Substitutions in a minibinder against globin

The target is a globin, with this sequence: MQETLYERLGGIFAIAAIVNHFSDALITNPVVGQHSANKALADWHNNSLANLPGLKWMRTLWVASITGGPYTYVGTKPDASPLGLQNAHARFKITSEEFDAVADELLKTLKIGKVGDKEIQEVMGAFAAHKNEVIAGSKI

The starting design is a 73-residue minibinder: SFSEDVVFKAAVKHIIIILKIRGSAPSKEAAEDFKNKLKKHIPAAINKYKKKRWIIAYKALDENNLEKMKKLL

This is the structural model for those sequences.
Amino acid sequence: MQETLYERLGGIFAIAAIVNHFSDALITNPVVGQHSANKALADWHNNSLANLPGLKWMRTLWVASITGGPYTYVGTKPDASPLGLQNAHARFKITSEEFDAVADELLKTLKIGKVGDKEIQEVMGAFAAHKNEVIAGSKI
Amino acid sequence: SFSEDVVFKAAVKHIIIILKIRGSAPSKEAAEDFKNKLKKHIPAAINKYKKKRWIIAYKALDENNLEKMKKLL
Repeated sequence: MQETLYERLGGIFAIAAIVNHFSDALITNPVVGQHSANKALADWHNNSLANLPGLKWMRTLWVASITGGPYTYVGTKPDASPLGLQNAHARFKITSEEFDAVADELLKTLKIGKVGDKEIQEVMGAFAAHKNEVIAGSKI
Repeated sequence: SFSEDVVFKAAVKHIIIILKIRGSAPSKEAAEDFKNKLKKHIPAAINKYKKKRWIIAYKALDENNLEKMKKLL
């Protein structure tokens, strides 16, 4: 049986390392971090960092789930009981530009982690596939 | 790949979060299931990295010992 992307990334703890670095890098990202022109994002990164450890865990579960790992992300159906991606991001009104800045930070993190080019392409493709869910709150 | 030290520290931080969820609020069945899945994955990390601290982390997780887990950071 062919290895899943999850396995090729190194499993749950390797994914946790990626998510930890990525999440810390976002704090100071000029588009989405503490100095973001998006006031909800700036406020969160300045005043809500006590919630970051939990968010890191949720992001780790999400990545593990979408890469074929043995974890179910809470809210795998958008209108199921737990929050879906659209509901989780609605209050921030995330724009396409902001989404792309987050994607760029993820790409940088994968490169710093020396993830293989094939795996990088697959991770970035899986991330991009959820773009419309994430930016739904900002659409008119 | 990130170094073993970076991966280990990230793993410990995430395990600490799981132990706190179990200890501070009515844990969802999903949180307990997730702890059990993490316990199954640590032996693979022991094999991969060959560092005794992964064994120590396994024992601390099995014991639900938050303070012992924190000492690994």

All structures and effects described here come from computation, and none has been measured by experiment.

The first mutant, A11F + H41L, puts a large aromatic group in helix 1 of the binder and an aliphatic one in helix 2. The starting design, which serves as the incumbent, cannot be placed reliably on the target, so what its Ala11 and His41 touch is unknown. The pair is predicted to diminish binding. The mutant has no dependable pose either, and the effects of the two substitutions cannot be separated.

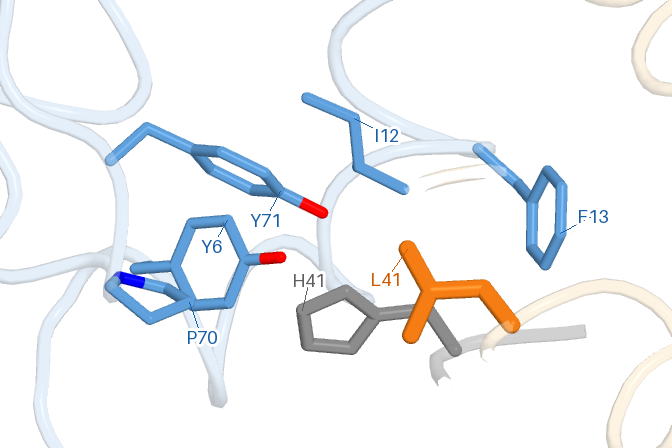
H41L is shown with the old side chain in gray, the new one in orange, and target Tyr6, Ile12, Phe13, Pro70 and Tyr71 in blue. Here and below, any dashes link polar atoms that lie close in one sampled model; the text follows the consensus of the predictions, so the two can differ.

I42E replaces a hydrophobic residue of binder helix 2, whose partners are likewise unknown, with an acidic one. This mutant underperforms in silico. Its placement remains uncertain, so the cost of burying a charge is only a possible explanation.

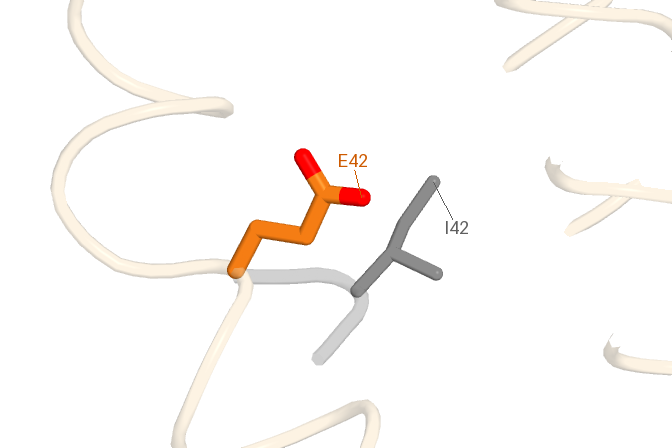
I42E is shown with the old binder laid onto the new pose and no target residue near enough to draw.

F34M + W54M exchanges aromatic residues in binder helices 2 and 3 for flexible methionines, again with no known contacts to compare. The result is expected to be a weaker binder. It settles into no clear pose, and the loss could come from either ring, through the interface or the binder's own fold.

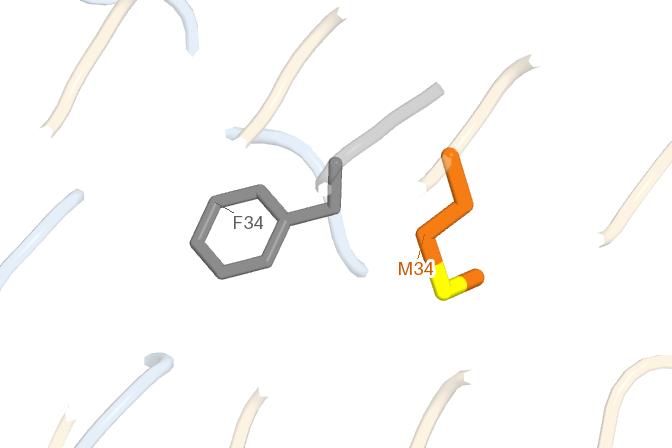
F34M is shown with the old binder superposed on the new pose and no target residue within drawing distance.

A10L enlarges a small side chain in binder helix 1 whose surroundings on the target are unresolved. The substitution is predicted to be harmful. No reliable contacts emerge to explain why.

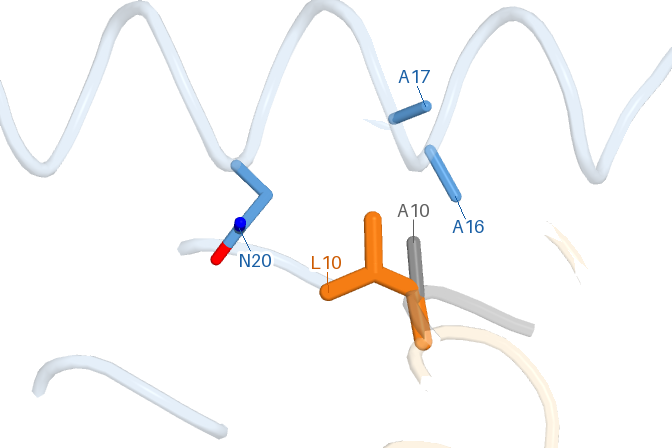
A10L is shown beside target Ala16, Ala17 and Asn20.

F2M trades the ring of Phe2, in the binder's N-terminal loop and without assigned partners, for a slimmer hydrophobic chain. It is predicted to diminish binding. The pose is still undefined, although the result hints that hydrophobicity alone is not enough here.

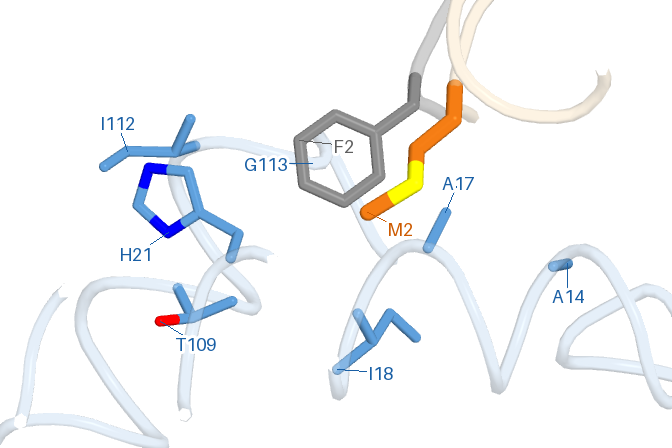
F2M is shown with target Ala14, Ala17, Ile18, His21, Thr109, Ile112 and Gly113.

E63N removes a negative charge from binder helix 3, at a position with no established contacts. It is predicted to be harmless but brings no gain, so the starting design stays the incumbent. Asn63 makes no persistent contact with the target, which may be why the exchange matters so little.

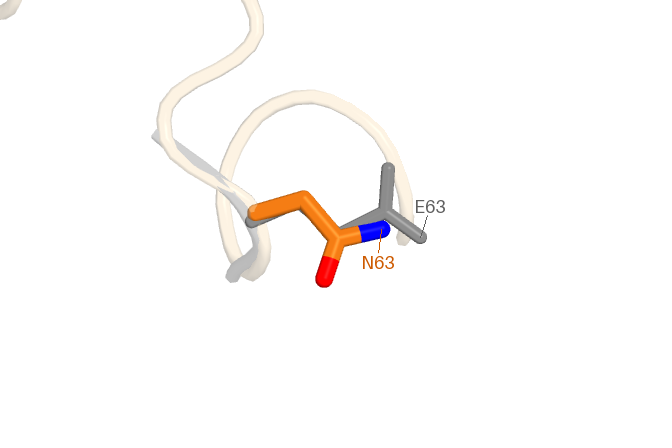
E63N is shown with no target residue close enough to include.

I17K + F34V introduces a positive charge in binder helix 1 and shrinks a hydrophobic side chain in helix 2. Neither original residue has known partners on the target. The mutant underperforms the incumbent in silico. It too lacks a trustworthy placement, so contacts cannot explain the result, and either substitution could be responsible.

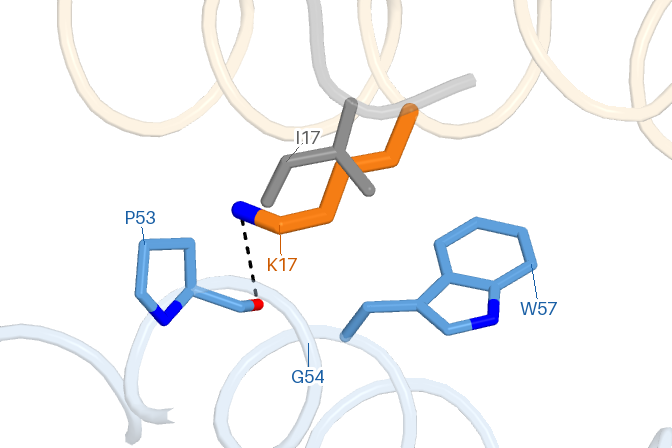
I17K is shown near target Pro53, Gly54 and Trp57.

H41D puts a short acidic side chain in binder helix 2, in place of a histidine whose contacts are undetermined. The mutant is expected to be a far stronger binder and becomes the incumbent. The complex now has a well-defined pose, in which Asp41 lies against target Ile12, Phe13 and Tyr71 and forms a hydrogen bond to Tyr71. A compact hydrogen-bond acceptor probably helps fix the binder's position on this largely hydrophobic surface.

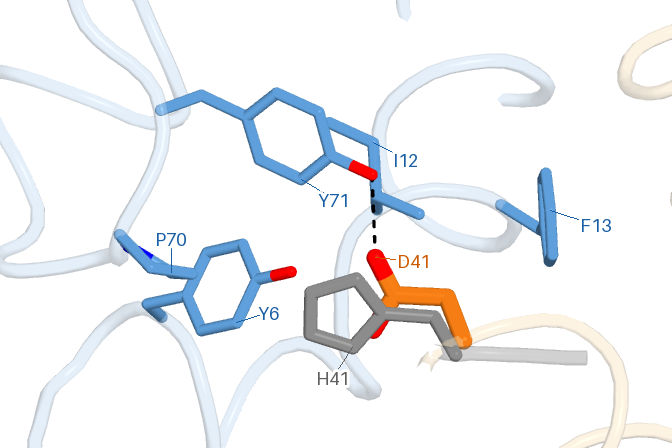
H41D is shown among target Tyr6, Ile12, Phe13, Pro70 and Tyr71.

F2V, made with Asp41 in place, puts a small branched residue in the binder's N-terminal loop. In the incumbent, Phe2 nestles among target Ala17, Ile18, His21, Ile112 and Gly113. The substitution is predicted to diminish binding sharply. The complex loses its defined pose. Valine is probably too short to span these two helical stretches of the target, and since methionine also fell short in the starting design, the site seems to prefer a broad ring.

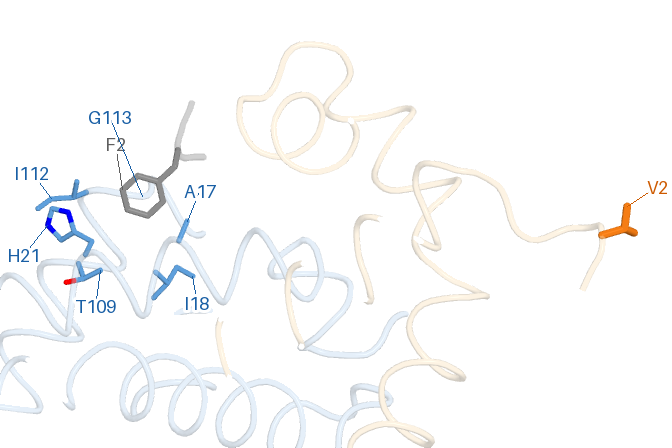
F2V is shown with the mutant laid onto the earlier design's pose, beside target Ala17, Ile18, His21, Thr109, Ile112 and Gly113.

I17N + I42S makes two hydrophobic binder positions polar. Ile17 in helix 1 rests on target Pro53 and Trp57, while Ile42 in helix 2 rests on target Phe13. This mutant is expected to be a much weaker binder. Asn17 keeps only the contact with Pro53, and Ser42 has no lasting partner. The binder also shifts, and its Asp41 no longer lies against target Ile12, Phe13 or Tyr71. Small polar groups likely cover the target's aromatic rings poorly, though each substitution's share of the loss is unknown.

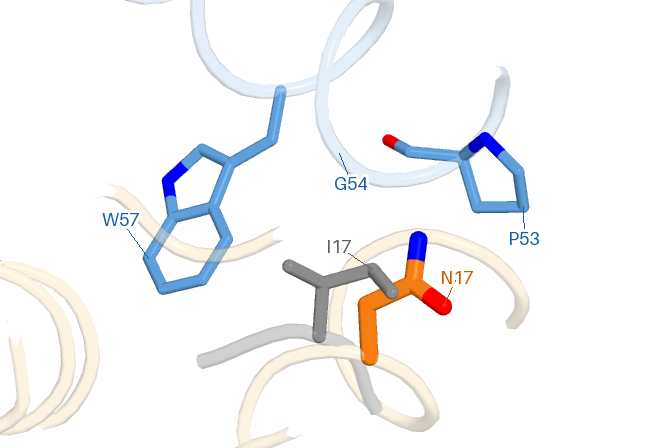
I17N is shown with target Pro53, Gly54 and Trp57.

I15Q places an amide in binder helix 1, where Ile15 only grazes target Phe13. The change is predicted to be very harmful. The mutant can no longer be positioned with confidence. So light a contact does not account for so large an effect, and one possibility is that Ile15 also supports the binder's own hydrophobic core.

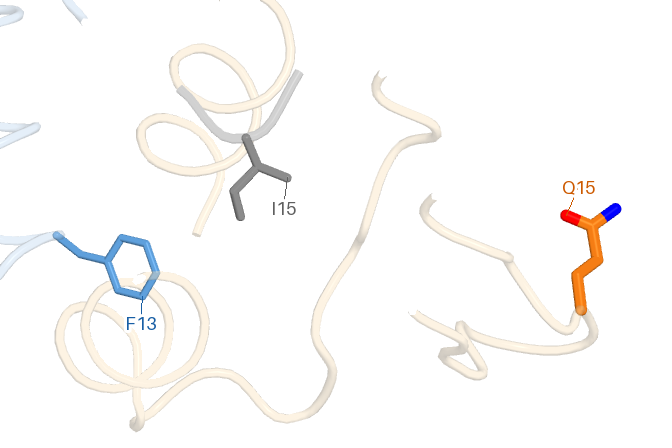
I15Q is shown beside target Phe13, with the mutant superposed on the earlier design's pose.

A45F adds a ring to binder helix 2, where Ala45 touches target Phe13. It is predicted to leave binding about the same and is not carried forward. Phe45 meets the same target residue. Elsewhere, binder Leu38 gains a contact with target Trp57, while binder Asp41 loses its contact with Phe13. The extra bulk seems to rearrange the packing without improving it.

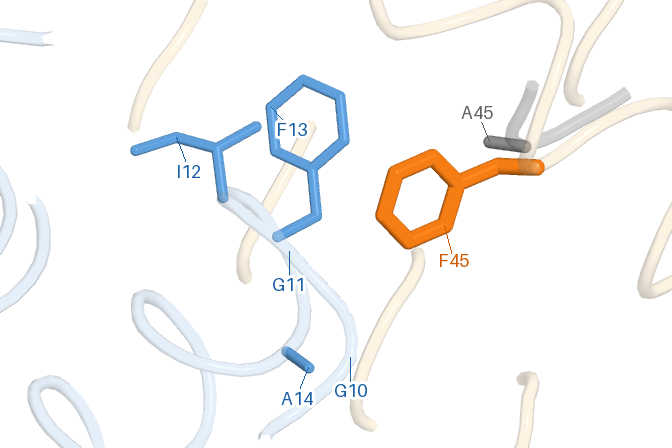
A45F is shown alongside target Gly10, Gly11, Ile12, Phe13 and Ala14.

H14W + D41F replaces two hydrogen-bonding binder residues with large aromatics. His14 in helix 1 touches target Ala16, Lys56, Trp57 and Thr60 and bonds to Thr60, while Asp41 touches target Ile12, Phe13 and Tyr71 and bonds to Tyr71. The mutant underperforms in silico by a wide margin. Trp14 spreads over target Ile12, Phe13, Ala16, Trp57, Thr60 and Leu61, and Phe41 keeps the aspartate's neighbors, but both hydrogen bonds are gone. Binder Val7 picks up target Ala14, and binder Ile17 parts from Trp57. The lost bond to Tyr71 or crowding by tryptophan could be the cause, and the pair does not distinguish between them.

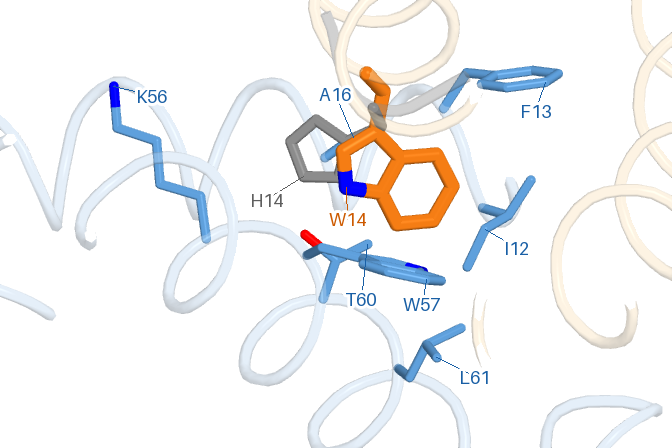
H14W is shown with target Ile12, Phe13, Ala16, Lys56, Trp57, Thr60 and Leu61.

H14F changes the same binder histidine alone, exchanging the ring that bonds to target Thr60 and touches Ala16, Lys56 and Trp57 for a nonpolar one. It is predicted to boost binding, and the incumbent now carries H14F + H41D. Phe14 sits among target Ile12, Trp57, Thr60, Leu61 and Tyr71. Filling this mostly hydrophobic pocket apparently outweighs the hydrogen bond to Thr60, which suggests that losing that bond was not the previous mutant's main problem.

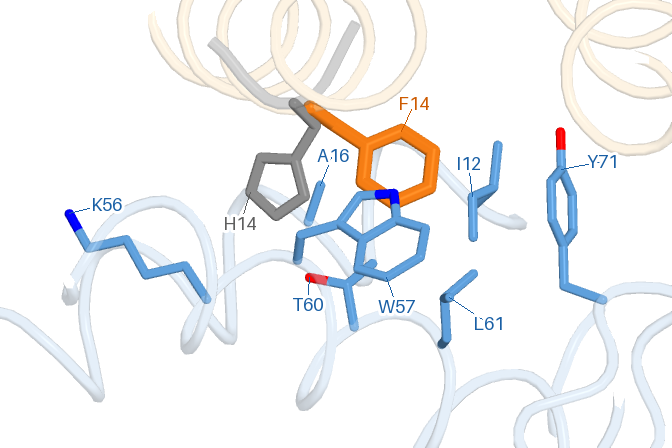
H14F is shown among target Ile12, Ala16, Lys56, Trp57, Thr60, Leu61 and Tyr71.

L38H brings a polar ring into binder helix 2, where Leu38 leans on target Phe13. The mutant is expected to be a far weaker binder than the incumbent. His38 lies against target Tyr71 instead and forms a hydrogen bond with it, and the binder moves on the target. Binder Phe14 gains target Ala16 but loses Tyr71, and binder Lys37 and Ala45 lose target Pro70 and Phe13, respectively. The new bond probably cannot make up for the disturbed hydrophobic packing.

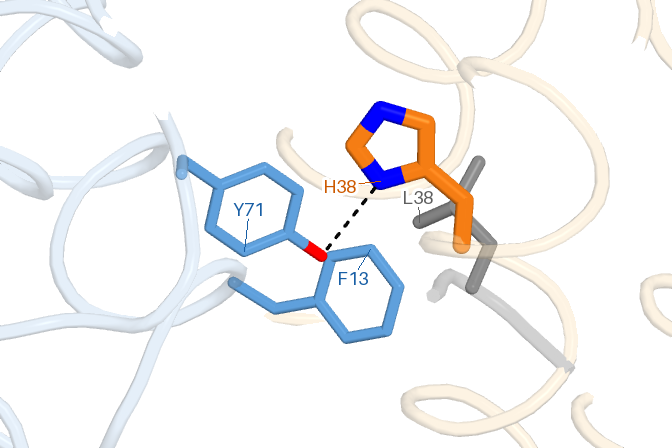
L38H is shown with target Phe13 and Tyr71.

K13E + I18F reverses a charge and adds a ring, both in binder helix 1. Lys13 only brushes target Asn20, and Ile18 lies against target Trp57. The pair outperforms the incumbent in silico, and both substitutions are carried forward. Glu13 remains in marginal contact with Asn20, and Phe18 meets Trp57. Binder Lys37 gains a backbone hydrogen bond with target Tyr71, while binder Phe14 loses Tyr71 and binder Ala45 loses target Phe13. Ring-to-ring packing on Trp57 is a plausible source of the gain, but the charge reversal may contribute, since neither substitution is tested alone.

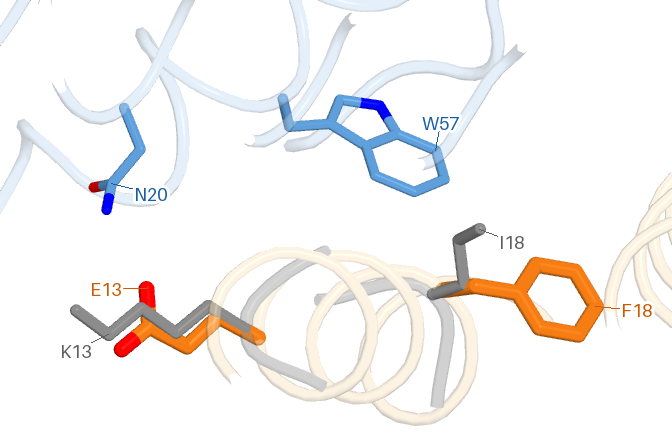
K13E + I18F is shown with target Asn20 and Trp57.

A10L is now made in this incumbent, where binder Ala10 sits against target Ala16 and Ala17. The substitution is predicted to diminish binding. Leu10 keeps Ala17 and reaches target Asn20 but leaves Ala16, and binder Asp41 gains a hydrogen bond to target Tyr6. The two helices probably approach too closely here to suit leucine, which would also fit its effect in the starting design.

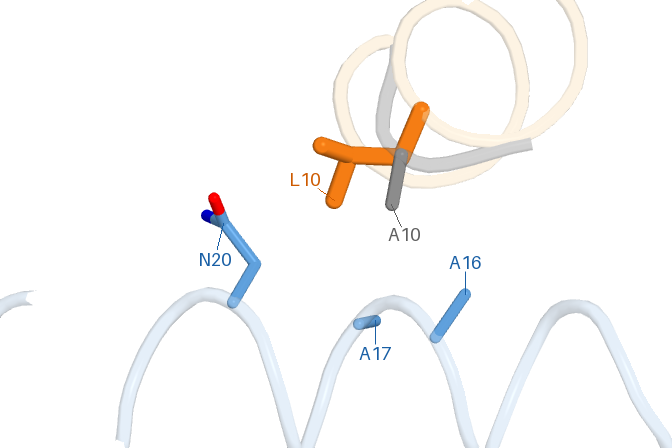
A10L is shown next to target Ala16, Ala17 and Asn20.

The best design overall carries K13E + H14F + I18F + H41D. It has a confidently modelled interface and is expected to be a far stronger binder than the starting design. Its sequence is: SFSEDVVFKAAVEFIIIFLKIRGSAPSKEAAEDFKNKLKKDIPAAINKYKKKRWIIAYKALDENNLEKMKKLL

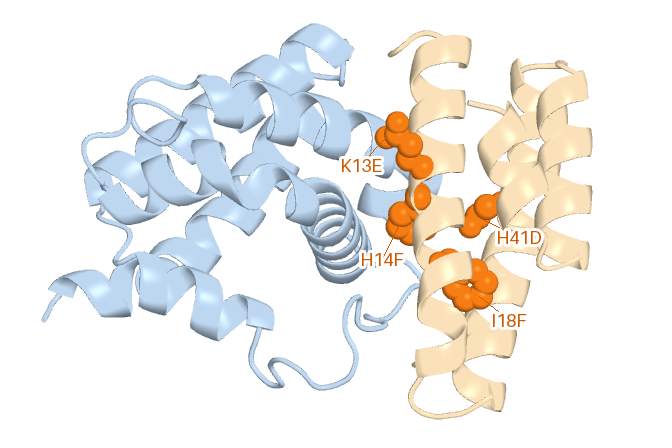
The whole final complex is shown with the target in pale blue, the binder in pale orange, and the side chains that differ from the start as orange spheres.

The predictions favor a binder that covers the target's Phe13, Trp57 and Tyr71 with mostly hydrophobic side chains. Target Phe13 is surrounded by binder Val7, Ala11, Ile15, Leu38, Ile42 and Trp54, and target Trp57 by binder Phe14, Ile17, Phe18, Ile21 and Phe34. Target Tyr71 provides the polar anchor, making backbone hydrogen bonds with binder Lys37 and Leu38 and a further hydrogen bond with binder Asp41, the substitution with the largest predicted gain. Besides that aspartate, the favored binder residues are phenylalanine at position 14 for the pocket by target Ile12 and Leu61, phenylalanine at position 2 for the site by target Ile18 and His21, and a small residue at position 10. Glu13 and Phe18 are supported only as a pair.

The predictions disfavor removing the ring at binder position 2, enlarging position 10, and putting polar side chains at positions 15, 38 or 42. Polar residues at position 17 and loss of the rings at 34 and 54 also look unfavorable, though only in combination with other substitutions. The changes tried at positions 45 and 63 make little predicted difference.